Substitutions in a minibinder against a phospholipid N-methyltransferase

The binder covers a patch of loops, helical segments and a little strand on a phospholipid N-methyltransferase from Pseudonocardiaceae. Much of this surface is nonpolar, formed by leucine, proline, alanine and aromatic side chains, with polar and charged groups among them. The binder is a helical protein of 93 residues that meets the patch with its third and fourth helices and the loop between them.

Target sequence: MVELGPGTGATSAAIEQQLPAGGRHLGVECDPGLAAYLRRSQHRMEVVQGDAAELGQLLAEQGVDKVDVIISGLPWALFPLEQQNQILTQITEVLRPDGVFTSFAYLHALPTARAKQFRASLQARFEEVLITSPVWRNAPPALTYVCRRPITD

Starting binder sequence: DREIEKLFEKAEKLIEKGKFKEAIKVLQKVIKELLKMASSGEIQKLHSLFDFYRELKMIYDYYEDGEMDDDEAKEHLFARLKALKIIYNALQN

The two are predicted to dock like this:
């Protein structure tokens, strides 16, 4: 399992509770301060400092070729379209055909142009894109995109 | 608490006037005040506040670099203003 942009790791403990025994949890975080914090606070997570736009290379350096689950907390609504596409290309290339990509989306950001671009890009790159009910434990509220069967060819 | 409400009003006026750099600094000050209100039992609100602090920095940098125009910067800043008000109201209850 790969977590993109775990930040302070607030949701990472809940993610680890869902891992099978012996499952790996890699966290990709570009900020060196947050990466160091995660290494101190998240005992099971293998923290990789790096850019999600280079995900394939980062995983290869950790001995990982394909991934069954990718969870993203990245601020997709702020990324320019080119950066969204670079990261999404990496995600679809490393995700197993039967794998799942999930991404949190804060409701306050959904009306923005870049958030609409992101949703459209997901629908173009995956055969299945589902939208879950908001996670009520968040303030502000967020929903989750659940994406399956990446379109790679 | 009432100081935060004055900061919300100040940020709103600055966004309306297109003074986005000043508005971002005011919103970051709001976040710092909300972090003081959100004690240890509200981990998910703390996470959202930290995310928004970082996102305001990203908006600042994109706008400064010419990668985000006035209309887009205004849209993102108003969205975060609304979200911070939601967190503030939740912290008071």
């Amino acid at each position: 399992m790969v977590e993109l942009g775990p930040g302070t790791g607030a949701t990472s403990a809940a993610i680890e509770q869902q891992l099978p025994a012996g499952g790996r949890h890699l966290g990709v975080e570009c900020d060196p301060g947050l990466a160091a914090y995660l290494r101190r606070s998240q005992h099971r997570m293998e923290v990789v400092q790096g850019d999600a736009a280079e995900l394939g290379q980062l995983l290869a350096e950790q001995g990982v070729d394909k991934v069954d689950v990718i969870i993203s907390g990245l601020p997709w609504a702020l990324f320019p379209l080119e950066q969204q596409n670079q990261i999404l290309t990496q995600i679809t290339e490393v995700l197993r055909p039967d794998g799942v990509f999930t991404s949190f989306a804060y409701l306050h950001a959904l009306p923005t142009a870049r958030a609409k671009q992101f949703r459209a890009s997901l629908q173009a790159r995956f055969e299945e894109v589902l939208i879950t009910s908001p996670v009520w434990r968040n303030a502000p509220p967020a929903l989750t995109y659940v994406c399956r069967r990446p379109i790679t060819d | 608490d009432r100081e935060i409400e004055k900061l919300f009003e100040k940020a709103e006026k600055l966004i309306e006037k297109g003074k986005f750099k000043e508005a971002i600094k005011v919103l970051q000050k709001v976040i710092k005040e909300l972090l003081k209100m959100a004690s240890s039992g509200e981990i998910q609100k703390l996470h959202s506040l930290f995310d928004f602090y970082r996102e305001l920095k990203m908006i600042y940098d994109y706008y400064e670099d010419g990668e985000m125009d006035d209309d887009e910067a205004k849209e993102h800043l108003f969205a975060r203003l609304k979200a911070l008000k939601i967190i503030y109201n939740a912290l008071q209850n």

All structures and binding effects here come from computation, not from measurement. Each variant is built on the current lead, the best design so far, beginning with the starting sequence.

K45R is predicted to be binding-neutral. Binder Lys45, on helix 3, rests against target Ala139, and arginine, also long and positive, does the same. Binder Phe50 loses contact with target Thr8 at no evident cost. The current lead is unchanged.

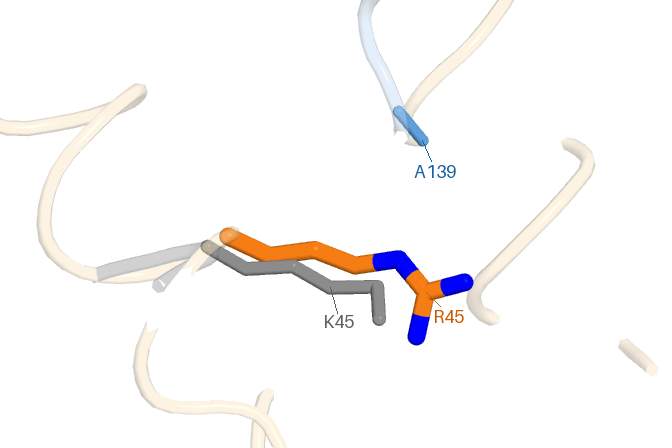
K45R beside target Ala139, with the old side chain in gray, the new one in orange and target residues in blue. In every panel, a dashed line is a polar contact in that particular model; a bond that most other predictions lack is treated as absent in the text.

In the E67D+M68W variant, interaction with the target is expected to be disfavored. In the binder's loop, Glu67 makes a backbone hydrogen bond to target Arg114, while Met68 only grazes that residue. The variant cannot be placed reliably on the target. Either the shorter acid or the bulky indole may disturb the loop, and neither is kept.

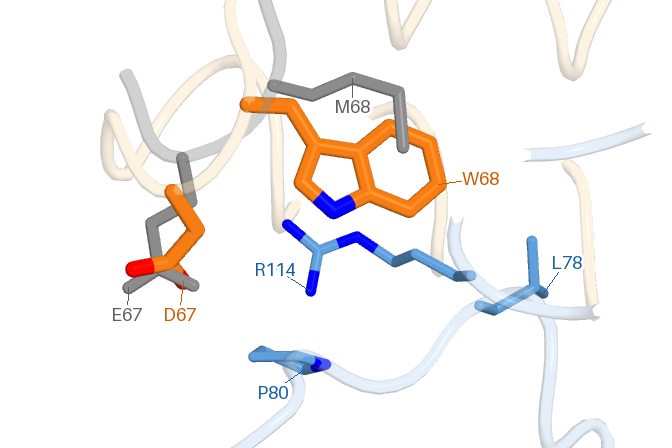
E67D+M68W with target Leu78, Pro80 and Arg114.

With H47Y+E67Q present, the binder's modelled hold on the target stays about the same. On binder helix 3, Tyr47 keeps the histidine's contact with target Ala10 but not its hydrogen bond to Thr8, and binder Arg54 loses its salt bridge to target Glu29. Binder Gln67 retains the bond to target Arg114, as suits an interaction made through the backbone. The pair is set aside.

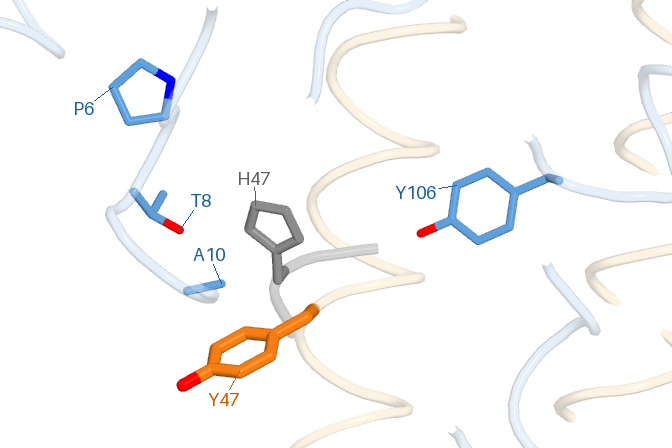
H47Y with target Pro6, Thr8, Ala10 and Tyr106.

Y62T is computed to be unfavorable against this target. Binder Tyr62, on helix 3, lies against target Leu78 and Pro80 and hydrogen-bonds to Gln83. With threonine, no dependable binding arrangement emerges, probably because so short a side chain cannot cover the same surface. Tyrosine stays.

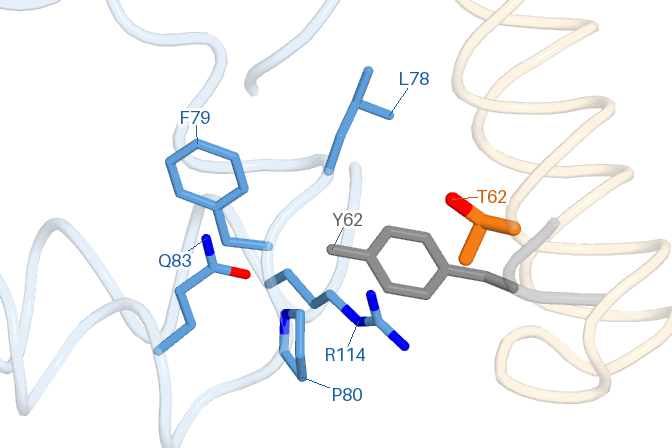
Y62T with target Leu78, Phe79, Pro80, Gln83 and Arg114.

Relative to the current lead, D51N gives a roughly equivalent predicted binder. The hydrogen bond from binder Asp51, on helix 3, to target Tyr106 fades to a glancing contact with asparagine, suggesting that this bond contributes little on balance. Aspartate is retained.

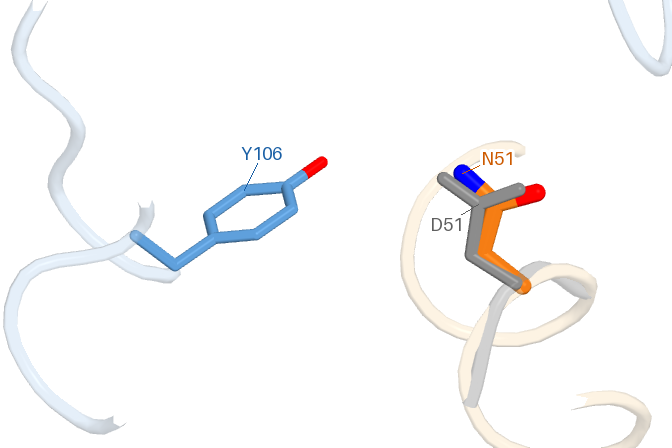
D51N beside target Tyr106.

E72Q is a predicted loss for binding. Binder Glu72, on helix 4, forms a salt bridge with target Arg114, and with glutamine the binder's placement becomes uncertain. The two side chains are similar in size, so the missing negative charge is the likely cause. Glutamate remains.

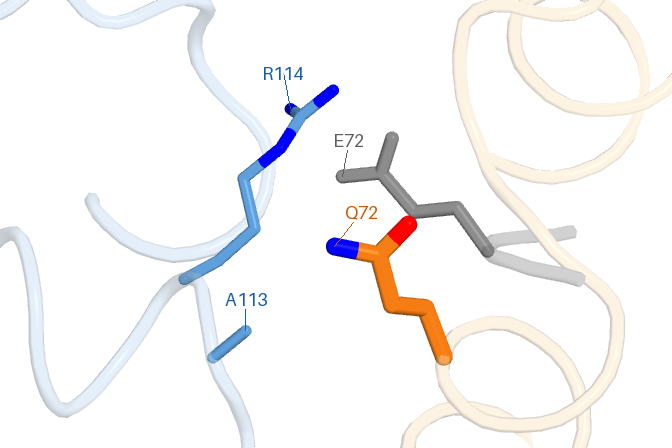
E72Q with target Ala113 and Arg114.

In the K45I variant, interaction with the target is expected to be favored. Binder Ile45 only brushes target Ala139, where lysine made fuller contact. The hydrogen bond from binder His47 to target Thr8 and the salt bridge from binder Arg54 to target Glu29 also disappear, so the contacts do not explain the gain. This variant becomes the current lead.

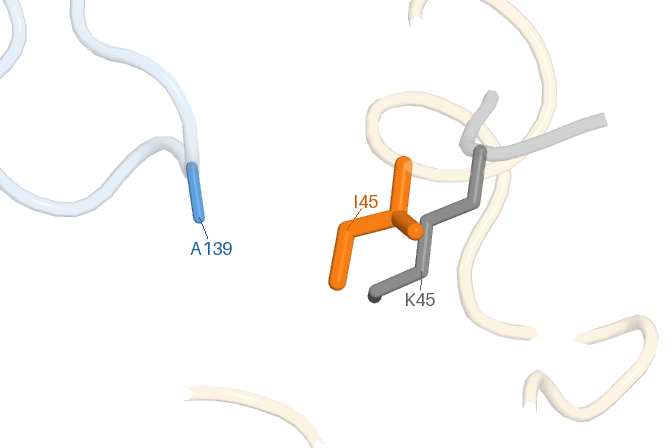
K45I beside target Ala139.

With M68Q present, the binder's hold on the target is predicted to loosen. This loop residue trades a faint contact with target Arg114 for one with Leu78. Binder Glu67 loses its backbone bond to target Arg114, binder Glu72 its packing against that arginine, and binder His76 its contact with target Thr112. Methionine may help position the loop and the adjoining helix, and it is kept.

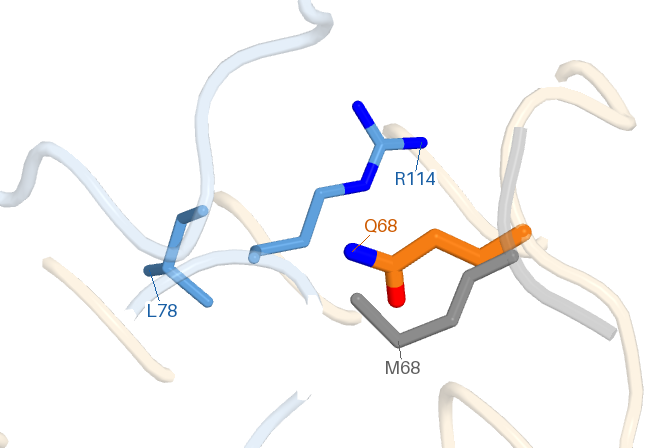
M68Q with target Leu78 and Arg114.

Against this target, H76Q is modelled as favorable. Binder His76, on helix 4, sits against target Leu78 and Thr112. Glutamine preserves both contacts and adds a hydrogen bond to the backbone of target Ala77, which its flexible amide may reach more easily than a ring can. Binder Glu75 also gains a bond to the backbone of target Ala113, and binder His47 regains its bond to target Thr8, although binder Ser48 loses contact with target Tyr106. H76Q joins K45I in the current lead.

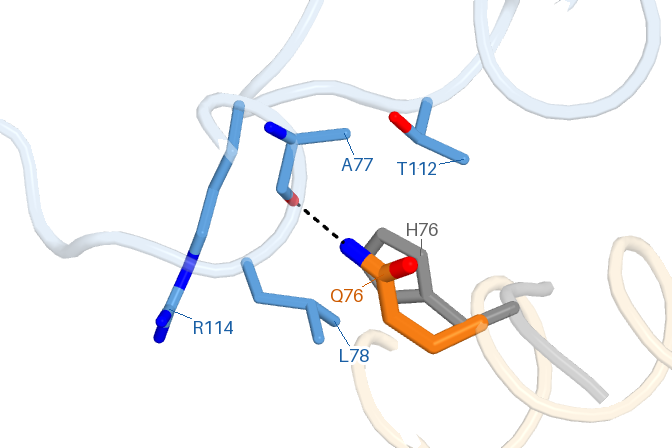
H76Q with target Ala77, Leu78, Thr112 and Arg114.

Compared with the current lead, A79D makes a poorer predicted binder. Binder Ala79, on helix 4, touches target His108. Aspartate adds a hydrogen bond to that histidine and reaches target Ala109 and Thr112. Meanwhile binder Ile86 gains contact with target Pro140, and binder Gln76 loses contact with target Thr112. The cost of burying a charge or crowding Gln76 may outweigh the new contacts. Alanine stays.

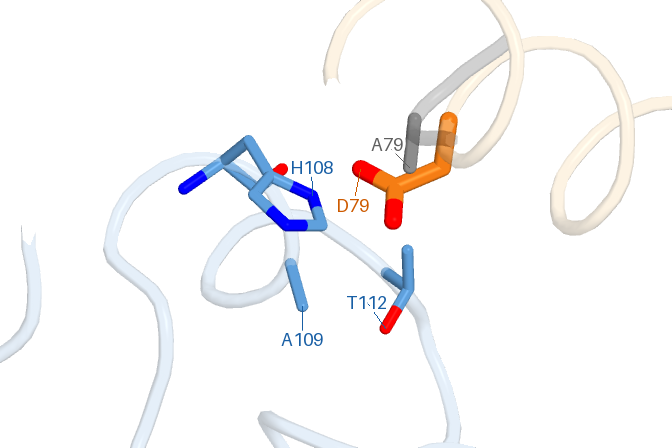
A79D with target His108, Ala109 and Thr112.

Q76L is a large computed loss for binding. Leucine still meets target Leu78 and Thr112, but its side chain cannot hydrogen-bond to the Ala77 backbone. The earlier histidine also lacked that bond but was polar, so leucine may pay an added price for covering a backbone group with hydrocarbon. Glutamine is retained.

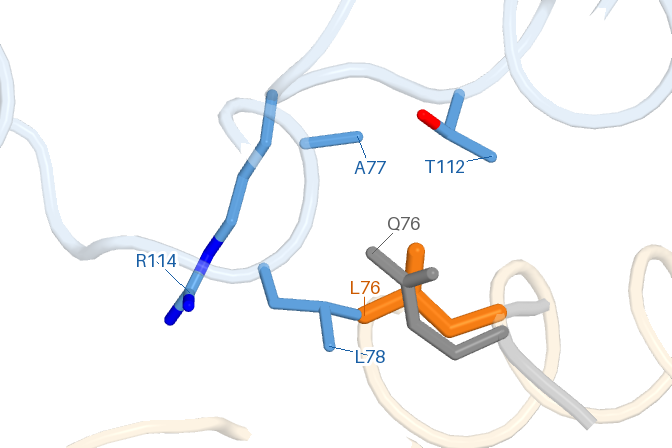
Q76L with target Ala77, Leu78, Thr112 and Arg114.

In the I87V variant, predicted interaction with the target is essentially unaffected. Both branched, nonpolar side chains reach target Pro140 from binder helix 4, so the extra carbon of isoleucine appears dispensable. The current lead stands.

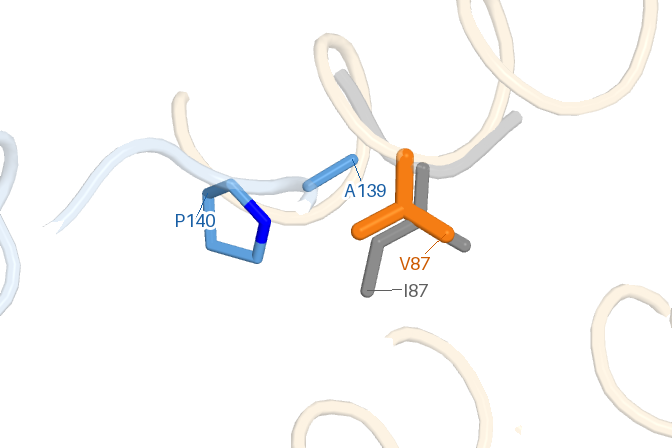
I87V with target Ala139 and Pro140.

With F8M present, the binder's grip is expected to hold about steady. Position 8 lies on binder helix 1, where neither phenylalanine nor methionine makes lasting contact with the target. The substitution is not carried forward.

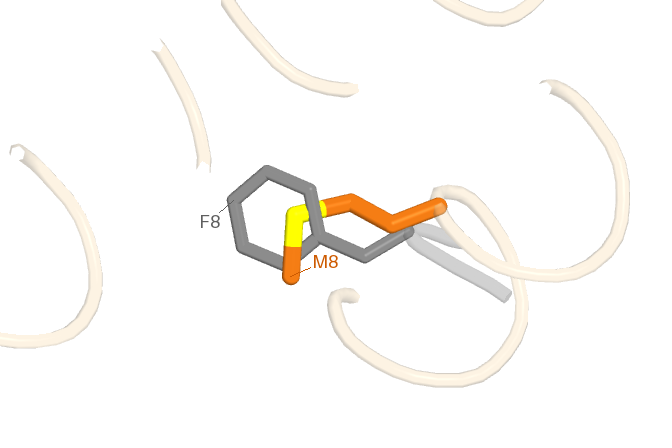
F8M, with no target residue near enough to be drawn.

E67D+Q76W is computed to be strongly unfavorable. In the current lead, binder Glu67 bonds through its backbone to target Arg114, and binder Gln76 bonds to the backbone of target Ala77. The variant yields no trustworthy complex. Tryptophan may be too large for its site, but E67D also appeared in an earlier losing pair, so the blame cannot be assigned. Both are dropped.

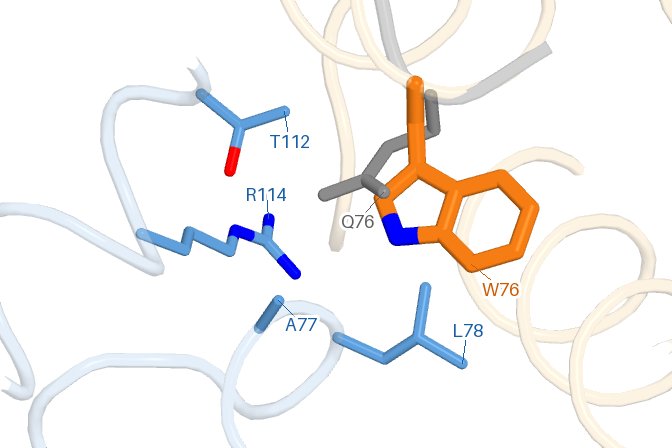
Q76W with target Ala77, Leu78, Thr112 and Arg114.

Relative to the current lead, H47N is predicted to make a comparable binder. Asparagine keeps the hydrogen bond to target Thr8 and the contact with Ala10, its amide apparently standing in for the polar ring. Histidine remains.

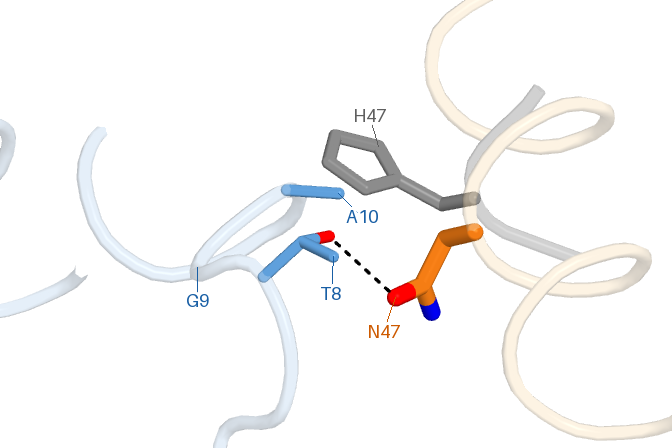
H47N with target Thr8, Gly9 and Ala10.

E55D+I86S is a large predicted gain for binding. On binder helix 3, Asp55 lies against target Leu78 as glutamate did. On helix 4, Ile86 skims target Pro140 and Pro141, while serine lightly touches these and also His108 and Ala139. Binder Ile43, Ser48 and Phe50 gain contacts with target Ala10, Tyr106 and Thr8, respectively. Binder His47 lets go of target Thr8, and binder Phe52 of target His108. The smaller side chains may let the helices settle differently, but neither substitution can be credited alone. Both enter the current lead.

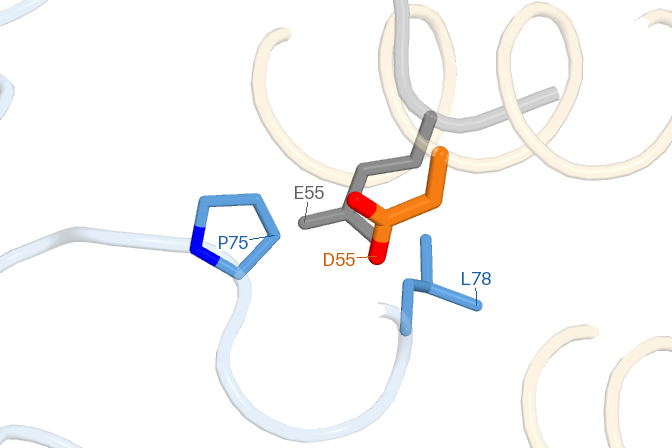
E55D with target Pro75 and Leu78.

In the H47G variant, modelled interaction with the target is little affected. Binder His47 now rests only against target Ala10, and glycine leaves marginal contacts with Thr8 and Ala10. The side chain seems to contribute little, and the substitution is not adopted.

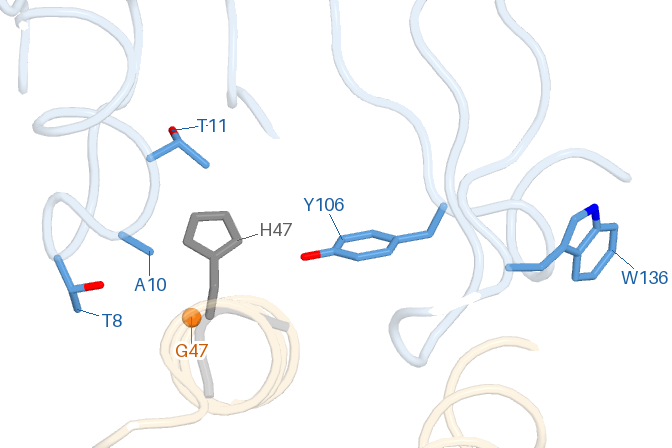
H47G with target Thr8, Ala10, Thr11, Tyr106 and Trp136.

The best design overall carries K45I+E55D+H76Q+I86S. Its interface is modelled with confidence, and it is predicted to bind far better than the starting design.

Final binder sequence: DREIEKLFEKAEKLIEKGKFKEAIKVLQKVIKELLKMASSGEIQILHSLFDFYRDLKMIYDYYEDGEMDDDEAKEQLFARLKALKSIYNALQN

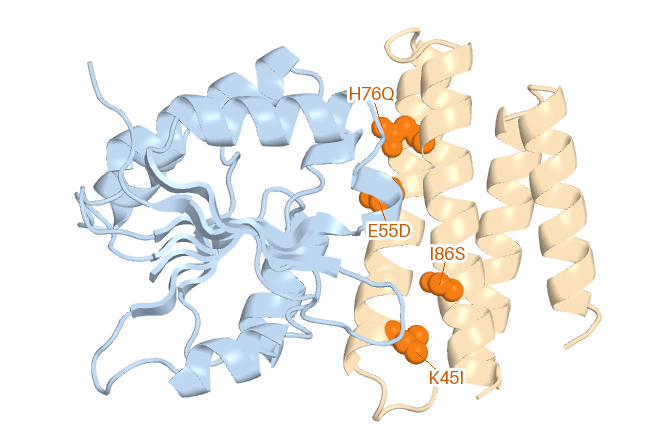
The whole final complex, with the target in pale blue, the binder in pale orange and the side chains of K45I+E55D+H76Q+I86S as orange spheres.

The predictions favor a binder that covers target Leu78 and satisfies the polar groups nearby. On binder helix 3, Met58, Ile59 and Tyr62 supply that cover, with the aromatic ring preferred to threonine at 62. On helix 4, they favor a negative charge at 72, facing target Arg114, and a glutamine amide at 76, facing the backbone of target Ala77. They also favor methionine at binder position 68, a small uncharged residue at 79, isoleucine at 45, and Asp55 together with Ser86. Binder position 47 tolerates varied side chains, while 8, 51 and 87 accept the conservative substitutions tried.

The changes to avoid in the binder, by these predictions, are shrinking Tyr62 to threonine, neutralizing Glu72, and placing glutamine at 68, leucine at 76 or aspartate at 79, as well as pairing Asp67 with tryptophan at 68 or 76. An added hydrogen bond appears to help only when the side chain that makes it also suits its surroundings.